# A nanobody against a Syntrophales carrier domain

The target was a carrier domain-containing protein from Syntrophales, possibly one domain of a longer chain.

Target sequence: MSATLKKIREILLENFPEIGDLEIGAETRLGRIPGWDSMVAVNLQMFLDEFFHVVVILDLLNEETTLADLAGYIENPGAMARAAAKL

Starting nanobody: QVQLQESGGGLVQAGGSLRLSCAASGNLSNVLEMGWYRQAPGKEREFVAGIDYVGTLDYADSVKGRFTISRDNAKNTVYLQMNSLKPEDTAVYYCAVLKLVGRVTRDIYAYWGQGTQVTVSS

Backbone model:
């Protein structure tokens, strides 16, 4: 598990107690978070920005997004920007 | 709001090298990536290389090992060193800046240069 992915996992467990004892890893989709909706997405964006100083674009924070996808966006914001711009 | 000026294109024989430059000016706040794209006749514009605001470099598979992107932060200029050029590299090369705009939704916008022709003869 990469350092980025490990930190994303820690952020999720600390800030979304509704996850509880779910086993979460690289292939876990955000839609597995109980109660996932647009407000959860905005809160997650804020927490990731606070820790990583990367604003993950909201269109890319959807229920199909995996933790590995998030790690990739954080490690390569340029690739994230291209995906969001559909380039 | 962002102006891009490309230079360095031209005609070169296969196996040769070219260096493209792109000078950026205007409102450069919240830039996420500066990079290069290319478009050959009858094809869609494709990503070639980029350097993002945290310093990560990225390349299309077709150019890895042959092309190198770099940046001079003092001049707001990015460069594309193109080595071992092939006829299939023939295209108009565009500089692009991807940045966040707006304050409420933080939309992504792409600014493009006019393009510079690269022609690789066999």
């Amino acid at each position: 598990m990469s350092a980025t992915l490990k930190k994303i996992r820690e952020i999720l467990l600390e800030n979304f107690p509704e996850i509880g004892d779910l086993e979460i890893g690289a292939e876990t989709r955000l839609g597995r978070i109980p109660g996932w909706d647009s407000m959860v997405a905005v809160n997650l964006q804020m927490f990731l920005d606070e820790f990583f100083h990367v604003v993950v674009i909201l269109d890319l924070l959807n229920e199909e997004t995996t933790l590995a996808d998030l790690a990739g966006y954080i490690e390569n914001p340029g690739a994230m920007a291209r995906a969001a711009a559909k380039l | 709001q962002v102006q891009l000026q490309e230079s360095g294109g031209g005609l070169v024989q296969a196996g040769g090298s070219l260096r493209l430059s792109c000078a950026a000016s205007g409102n450069l706040s919240n830039v996420l990536e500066m990079g290069w794209y290319r478009q050959a006749p009858g094809k869609e514009r494709e990503f070639v290389a980029g350097i993002d605001y945290v310093g990560t470099l990225d390349y299309a598979d077709s150019v890895k090992g042959r092309f190198t992107i770099s940046r001079d932060n003092a001049k707001n200029t990015v460069y594309l060193q193109m080595n071992s050029l092939k006829p299939e590299d023939t295209a108009v090369y565009y500089c692009a800046v991807l940045k966040l705009v707006g304050r409420v939704t933080r939309d992504i916008y792409a600014y493009w240069g006019q393009g510079t022709q690269v022609t690789v003869s066999s």

The site centred on the target's C-terminal helix, from Pro77 through Arg82 to Ala85, flanked by loop residues Ile57, Asn76 and Leu87. Each chain is numbered sequentially, without an antibody scheme. All structures and binding effects here came from a prediction model, not from experiments. Every swap was in the nanobody, and each variant was compared with the parent sequence, the best design up to that point.

## CDR3 and the neighbouring loops

The first variant combined L32I, E33Y, Y53M and R106Y. On the target, Leu32 had packed against Ala81, Glu33 against Gly78 and Arg82 (with a salt bridge to the latter), and Tyr53 against Pro77, while Arg106 grazed Val55 and Ile57. It ranked far lower, and the model could not place it confidently. Losing the salt bridge was one plausible cause.

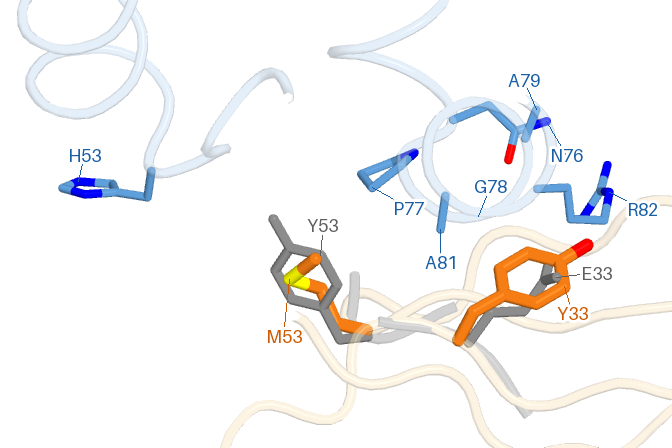
E33Y and Y53M overlaid on the parent's pose near target Pro77 and Arg82, with old side chains gray, new ones orange and target residues blue. Only one of the repeated predictions is pictured each time, with dashes for its possible hydrogen bonds; the discussion ignores those that don't recur across predictions.

R106S and I108V shortened the lightly engaged Arg106 and also Ile108, which lay on target Ile57, Ala81, Ala84 and Ala85. The pair ranked higher and became the parent sequence. Ser106 brushed target Ile57, Leu58 and Asp59, and Val108 kept its packing except on Ala81. Smaller side chains may have let CDR3 settle more easily, though the contacts did not show why.

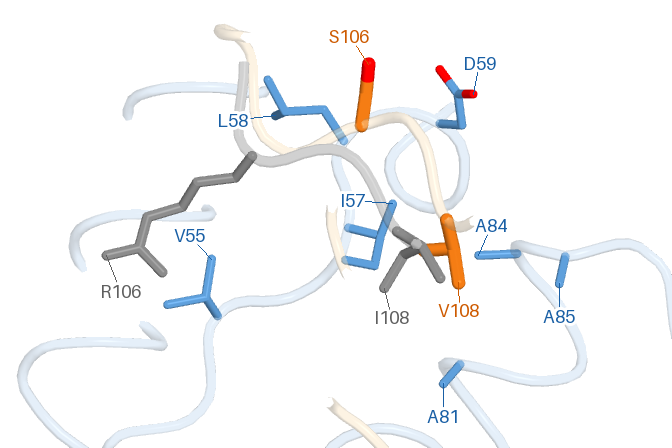
I108V and R106S beside target Ile57, Asp59, Ala84 and Ala85.

## The face around target Pro77 and Arg82

Next came D52Y, L98V, S106D and V108A. Asp52 had packed on target Pro77 and Gly78 and hydrogen-bonded to the Gly78 backbone, Leu98 had covered target Ala81, Arg82 and Leu87, and Ser106 and Val108 sat near target Ile57. By the model, binding became far less likely. Tyr52 bonded to the backbone of target Val55 instead, Val98 lost Arg82 and Leu87, and Ala108 lost Ile57. Asp106 also stood near target Asp59, where like charges probably repelled.

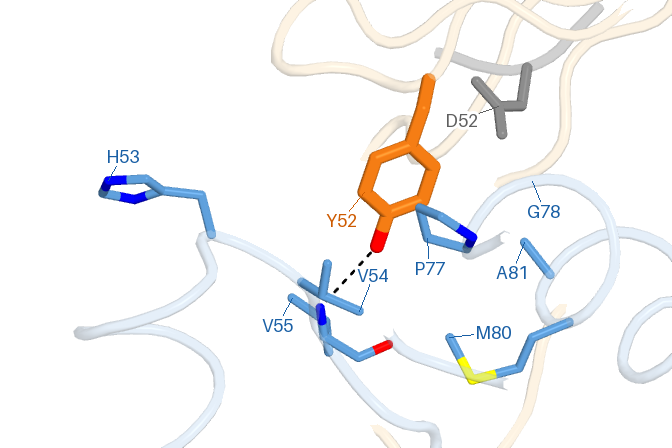
D52Y near target Val55, Pro77 and Gly78.

E33I and S106V replaced the glutamate paired with target Arg82 and the serine skimming target Ile57 to Asp59. The variant fell far below the parent sequence, with no reliable pose. Isoleucine cannot offset arginine's charge, which may have been the larger problem.

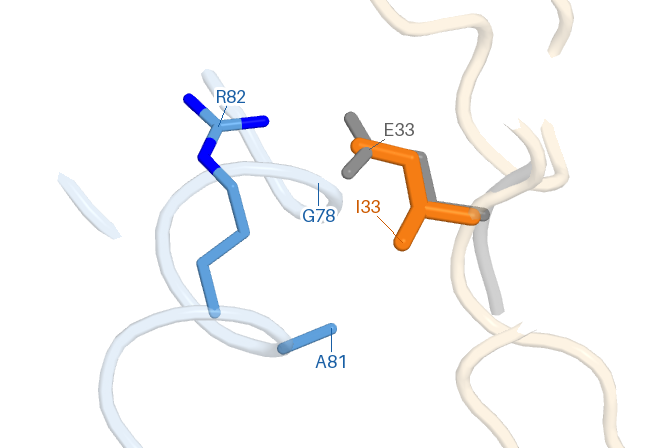
E33I overlaid on the parent's pose near target Gly78, Ala81 and Arg82.

L32T, D52E and L98F changed both leucines on target Ala81 and the aspartate bonded to target Gly78. The ranking dropped steeply, and no dependable complex emerged. Glutamate kept the charge, so extra length, a bulky ring or the polar threonine could have spoiled the fit.

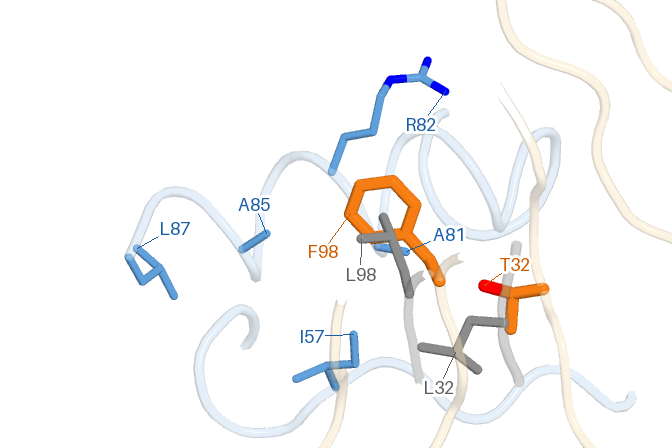
L98F and L32T near target Ala81, Arg82 and Leu87.

E33R, D52S and L100M altered the nanobody's partners for target Arg82, Gly78 and Ile57, respectively. Predicted binding was much less likely, and the pose was uncertain. Arg33 would have set a positive charge against target Arg82, a likely penalty.

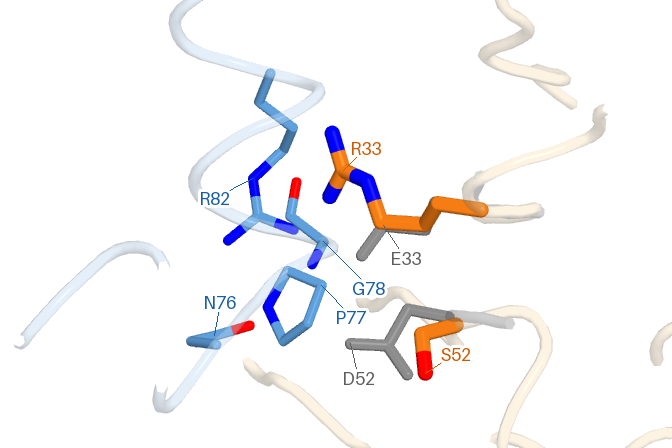
E33R and D52S overlaid on the parent's pose near target Gly78 and Arg82.

In the variant with Y53I, L57I and V108I, Tyr53 had rested on target Pro77, nanobody Leu57 had no lasting contact, and Val108 had lain on target Ile57, Ala84 and Ala85. It ranked about level, so the parent sequence stayed. Ile53 packed on target Val54 and Pro77, and Ile108 regained Ala81. These nonpolar patches seemed to tolerate either side chain.

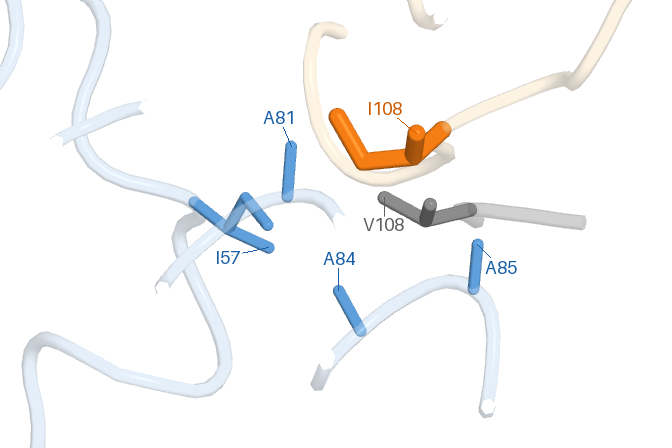
V108I against target Ile57, Ala81, Ala84 and Ala85.

E33R, Y53D and L98S replaced the salt bridge to target Arg82, the ring on target Pro77 and the leucine reaching target Leu87. This variant ranked far lower and lacked a trustworthy pose. The charge reversal and the polar groups on nonpolar surfaces could each have contributed.

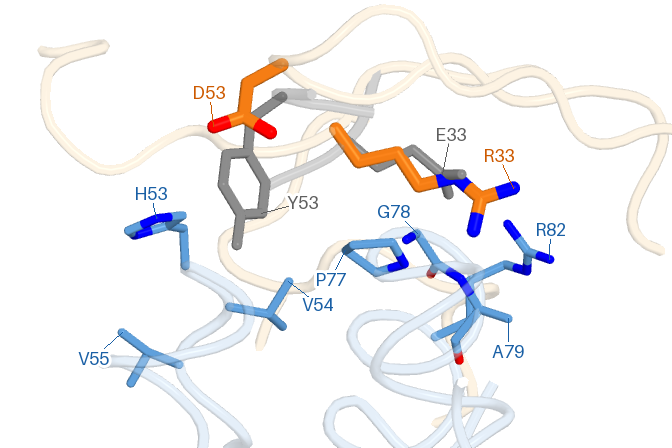
Y53D and E33R overlaid on the parent's pose near target Pro77 and Arg82.

L32F, E33N and Y53F changed the contacts with target Ala81, Arg82 and Pro77, respectively. The model found binding far less likely and settled on no clear placement. Phe53 lacked only a hydroxyl, so the bulk of Phe32 or the neutrality of Asn33 seemed likelier causes.

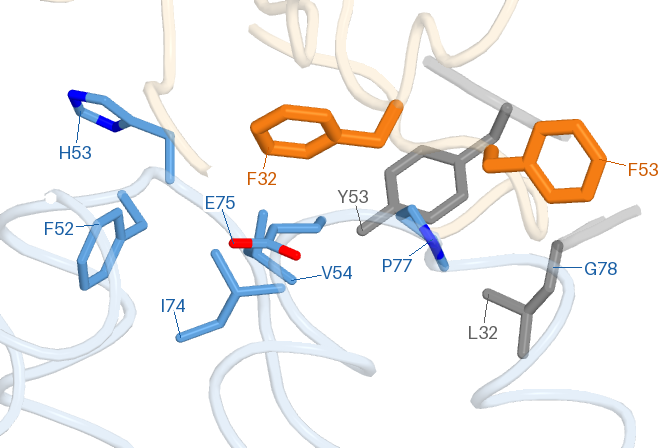
Y53F and L32F with target His53, Val54, Pro77 and Gly78.

## CDR3 and CDR2 along the edges of the site

V104G, T105G and D107G removed a cluster of CDR3 side chains. Val104 had no stable contact, Thr105 grazed target Gln45, Ile57 and Leu58, and Asp107 sat near the like-charged target Asp59. The variant ranked higher, and all three swaps entered the parent sequence. The Gly104 backbone hydrogen-bonded to target Gln45, while Gly105 and Ser106 bonded backbone to backbone with target Leu58 and Asp59. Ser106 also packed on Leu58, and Val108 reached Ala81. Glycine's flexibility and small size probably let the loop lie closer, and removing the acid may have helped.

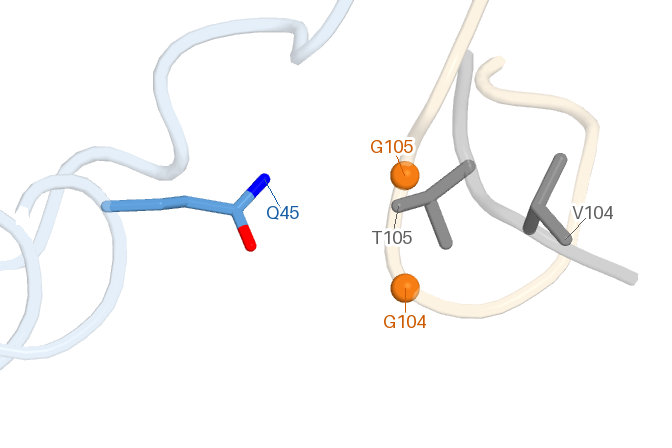
T105G and V104G near target Gln45.

Y53T and G107D affected the tyrosine on target Pro77 and the glycine brushing target Ile57 and Asp59. A large fall in rank followed. Thr53 scarcely reached Pro77, and Ser106 lost its backbone bond to Asp59. Thinner packing and a shifted loop apparently outweighed a few new contacts elsewhere.

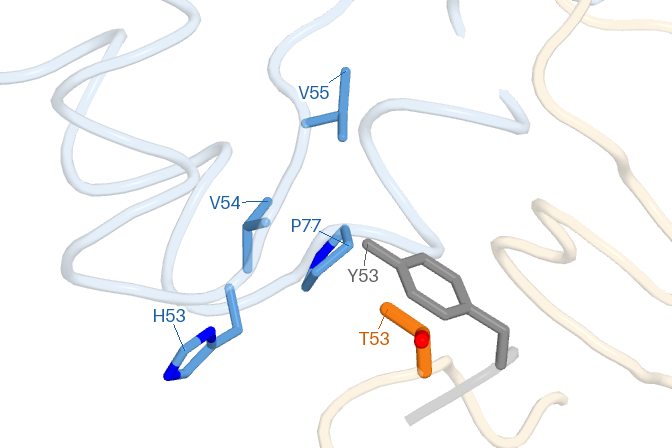
Y53T near target His53, Val54, Val55 and Pro77.

D52E, L98Y, G104A and S106G came together. The old residues had held target Gly78, the Ala81–Arg82–Leu87 patch, Gln45, and Leu58 with Asp59, respectively. By the model, this variant was far less likely to bind. The hydrogen bonds survived, but nanobody Tyr98 and Tyr37 did not pack on target Leu87, nanobody Tyr53 and Val54 left Pro77, and Gly106 lost Leu58. Larger residues at 52 and 98 may have pushed the surfaces apart.

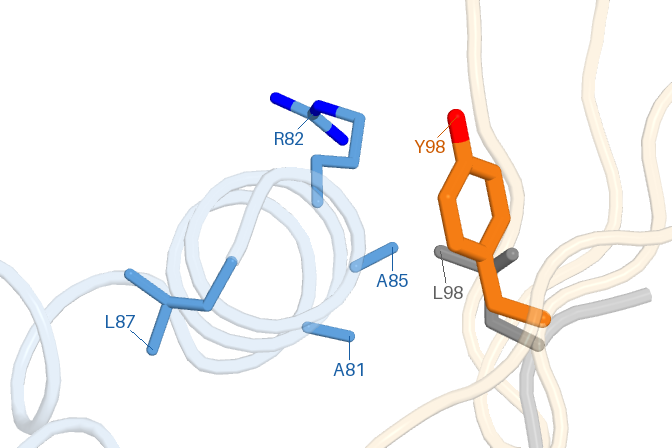
L98Y near target Ala81, Arg82, Ala85 and Leu87.

G104R, G105T and V108I enlarged the glycines bonded to target Gln45 and Leu58 and the valine on target Ile57 and the helix alanines. The result ranked far lower. The backbone bonds from positions 104 to 106 all disappeared. Since Ile108 had been tolerated earlier, the glycine replacements were the likelier cause.

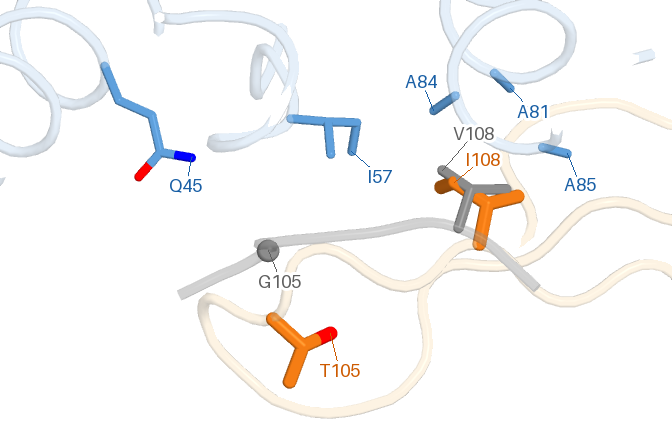
V108I and G105T near target Gln45, Ile57, Ala84 and Ala85.

Y53S, V54I and G104R changed both CDR2 residues flanking Asp52's contact on target Pro77, along with the glycine bonded to target Gln45. This one ranked lower. Arg104 kept that bond and packed on target Val42, and Ile54 stayed on Pro77, but Ser53 hardly touched it. Reduced cover of the proline, or a less flexible CDR3, could explain the decline.

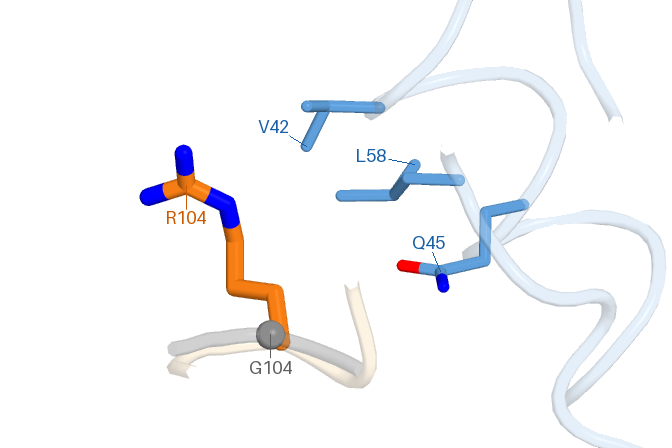
G104R near target Val42, Gln45 and Leu58.

D52H, G104A and G105A replaced the residues hydrogen-bonded to target Gly78, Gln45 and Leu58. Binding became less likely in the model. Both alanines kept their backbone bonds, whereas His52 lost Gly78, and nanobody Tyr53 and Val54 came off Pro77. The visible damage pointed to CDR2, although the swaps were not separated.

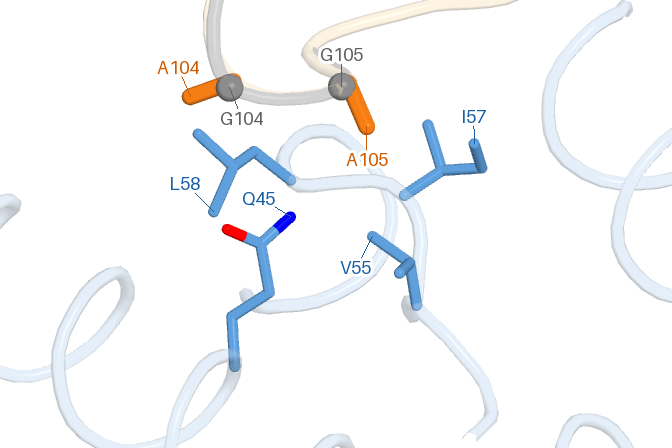
G105A and G104A near target Gln45, Ile57 and Leu58.

G104K, G105L, S106P and V108I rewrote the stretch bonded to target Gln45, Leu58 and Asp59, plus the valine on the helix alanines. The variant landed far below the parent sequence. Ile108 kept its packing, but positions 104 to 106 lost all steady contact. Proline has no backbone NH to donate, and its bulky neighbours probably hindered a close approach too.

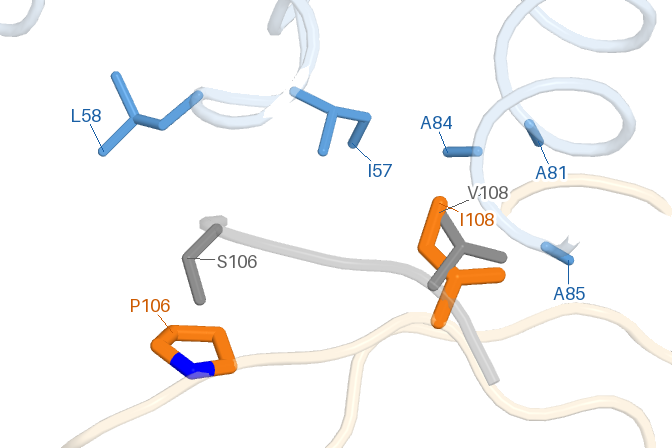
V108I and S106P near target Ile57, Leu58, Ala81 and Ala84.

## CDR2 and the loops around the helix

E33Y, D52W, D58L and V108Y were combined next. Glu33 and Asp58 had formed salt bridges with target Arg82, Asp58 and Asp52 had hydrogen-bonded to target Asn76 and Gly78, and Val108 had lain on the helix alanines. The rank was far lower, with no credible pose. Stripping out the acids while adding large rings probably cost both charge pairing and fit.

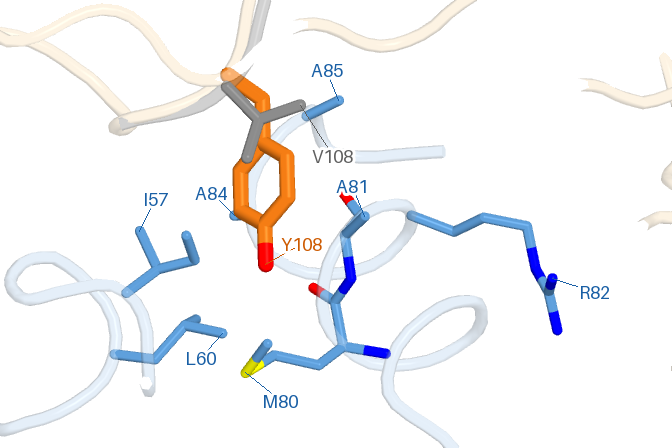
V108Y overlaid on the parent's pose near target Ile57, Ala81, Ala84 and Ala85.

E33Q, L98V, G104S and S106G altered the salt bridge to target Arg82, the packing around target Leu87, and the bonds to target Gln45 and Asp59. The model rated binding far less likely. Gln33 still hydrogen-bonded to Arg82 but had no charge, Val98 retained only Ala81, and the backbone bonds from 104 to 106 vanished. The losses probably added up.

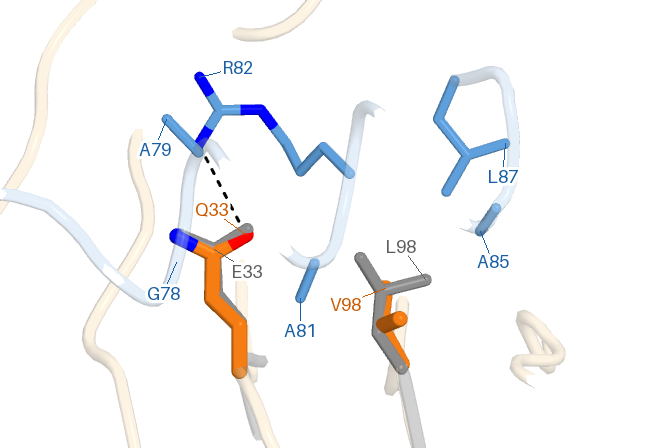
E33Q and L98V near target Gly78, Ala81, Arg82 and Leu87.

Another variant carried S29F, T56V, D58Y and S106R. Ser29 had no steady contact, Thr56 grazed target Asn76, Asp58 bonded to target Asn76 and Arg82, and Ser106 held target Leu58 and Asp59. It ranked higher and became the parent sequence. Tyr58 gave up the salt bridge but packed on target Asn76, Gly78 and Arg82 and hydrogen-bonded to the Gly78 backbone. Arg106 kept the serine's contacts and added a salt bridge to Asp59. Phe29 stayed clear and Val56 touched only lightly, so Tyr58 and Arg106 were the likelier contributors. The starting design's Arg106 had made no such bridge, suggesting that it depended on the glycine-rich loop.

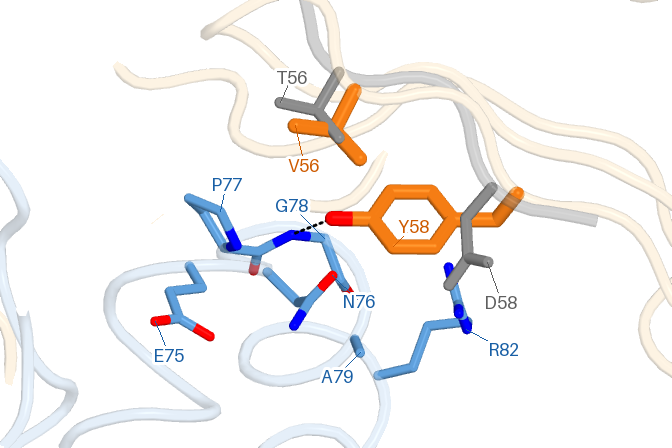
D58Y and T56V near target Asn76, Gly78 and Arg82.

## What this target wants from a binder

That last variant was the best overall. It ranked far higher than the start, had a confidently predicted interface, and carried S29F, T56V, D58Y, V104G, T105G, D107G and I108V, with position 106 back at arginine.

Final nanobody: QVQLQESGGGLVQAGGSLRLSCAASGNLFNVLEMGWYRQAPGKEREFVAGIDYVGVLYYADSVKGRFTISRDNAKNTVYLQMNSLKPEDTAVYYCAVLKLVGRGGRGVYAYWGQGTQVTVSS

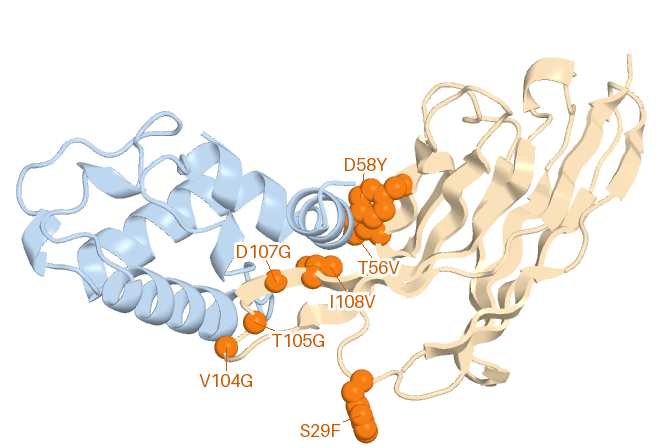
The final complex, with the target pale blue, the nanobody pale orange and side chains that differ from the start as orange spheres.

The predictions favored Glu33 opposite target Arg82, a compact Asp52 at the backbone of target Gly78, and Leu32 and Leu98 on the helix. Every variant that changed one of these ranked lower, though always alongside other swaps. Target Pro77 suited a sizeable hydrophobic side chain at 53, such as tyrosine or isoleucine, and Tyr58 fitted beside it. Valine or isoleucine at 108 covered target Ile57 and the helix alanines, while framework Tyr37 and Trp112 met target Leu87 and Phe47 met Arg82.

In CDR3, the model favored glycines at 104, 105 and 107, with backbone bonds to target Gln45, Leu58 and Asp59, and Arg106 paired with Asp59. It disfavored variants with a neutral or positive residue at 33, small polar residues at 53, rings at 52, 98 or 108, acids near target Asp59, or bulk at 104 and 105 and proline at 106.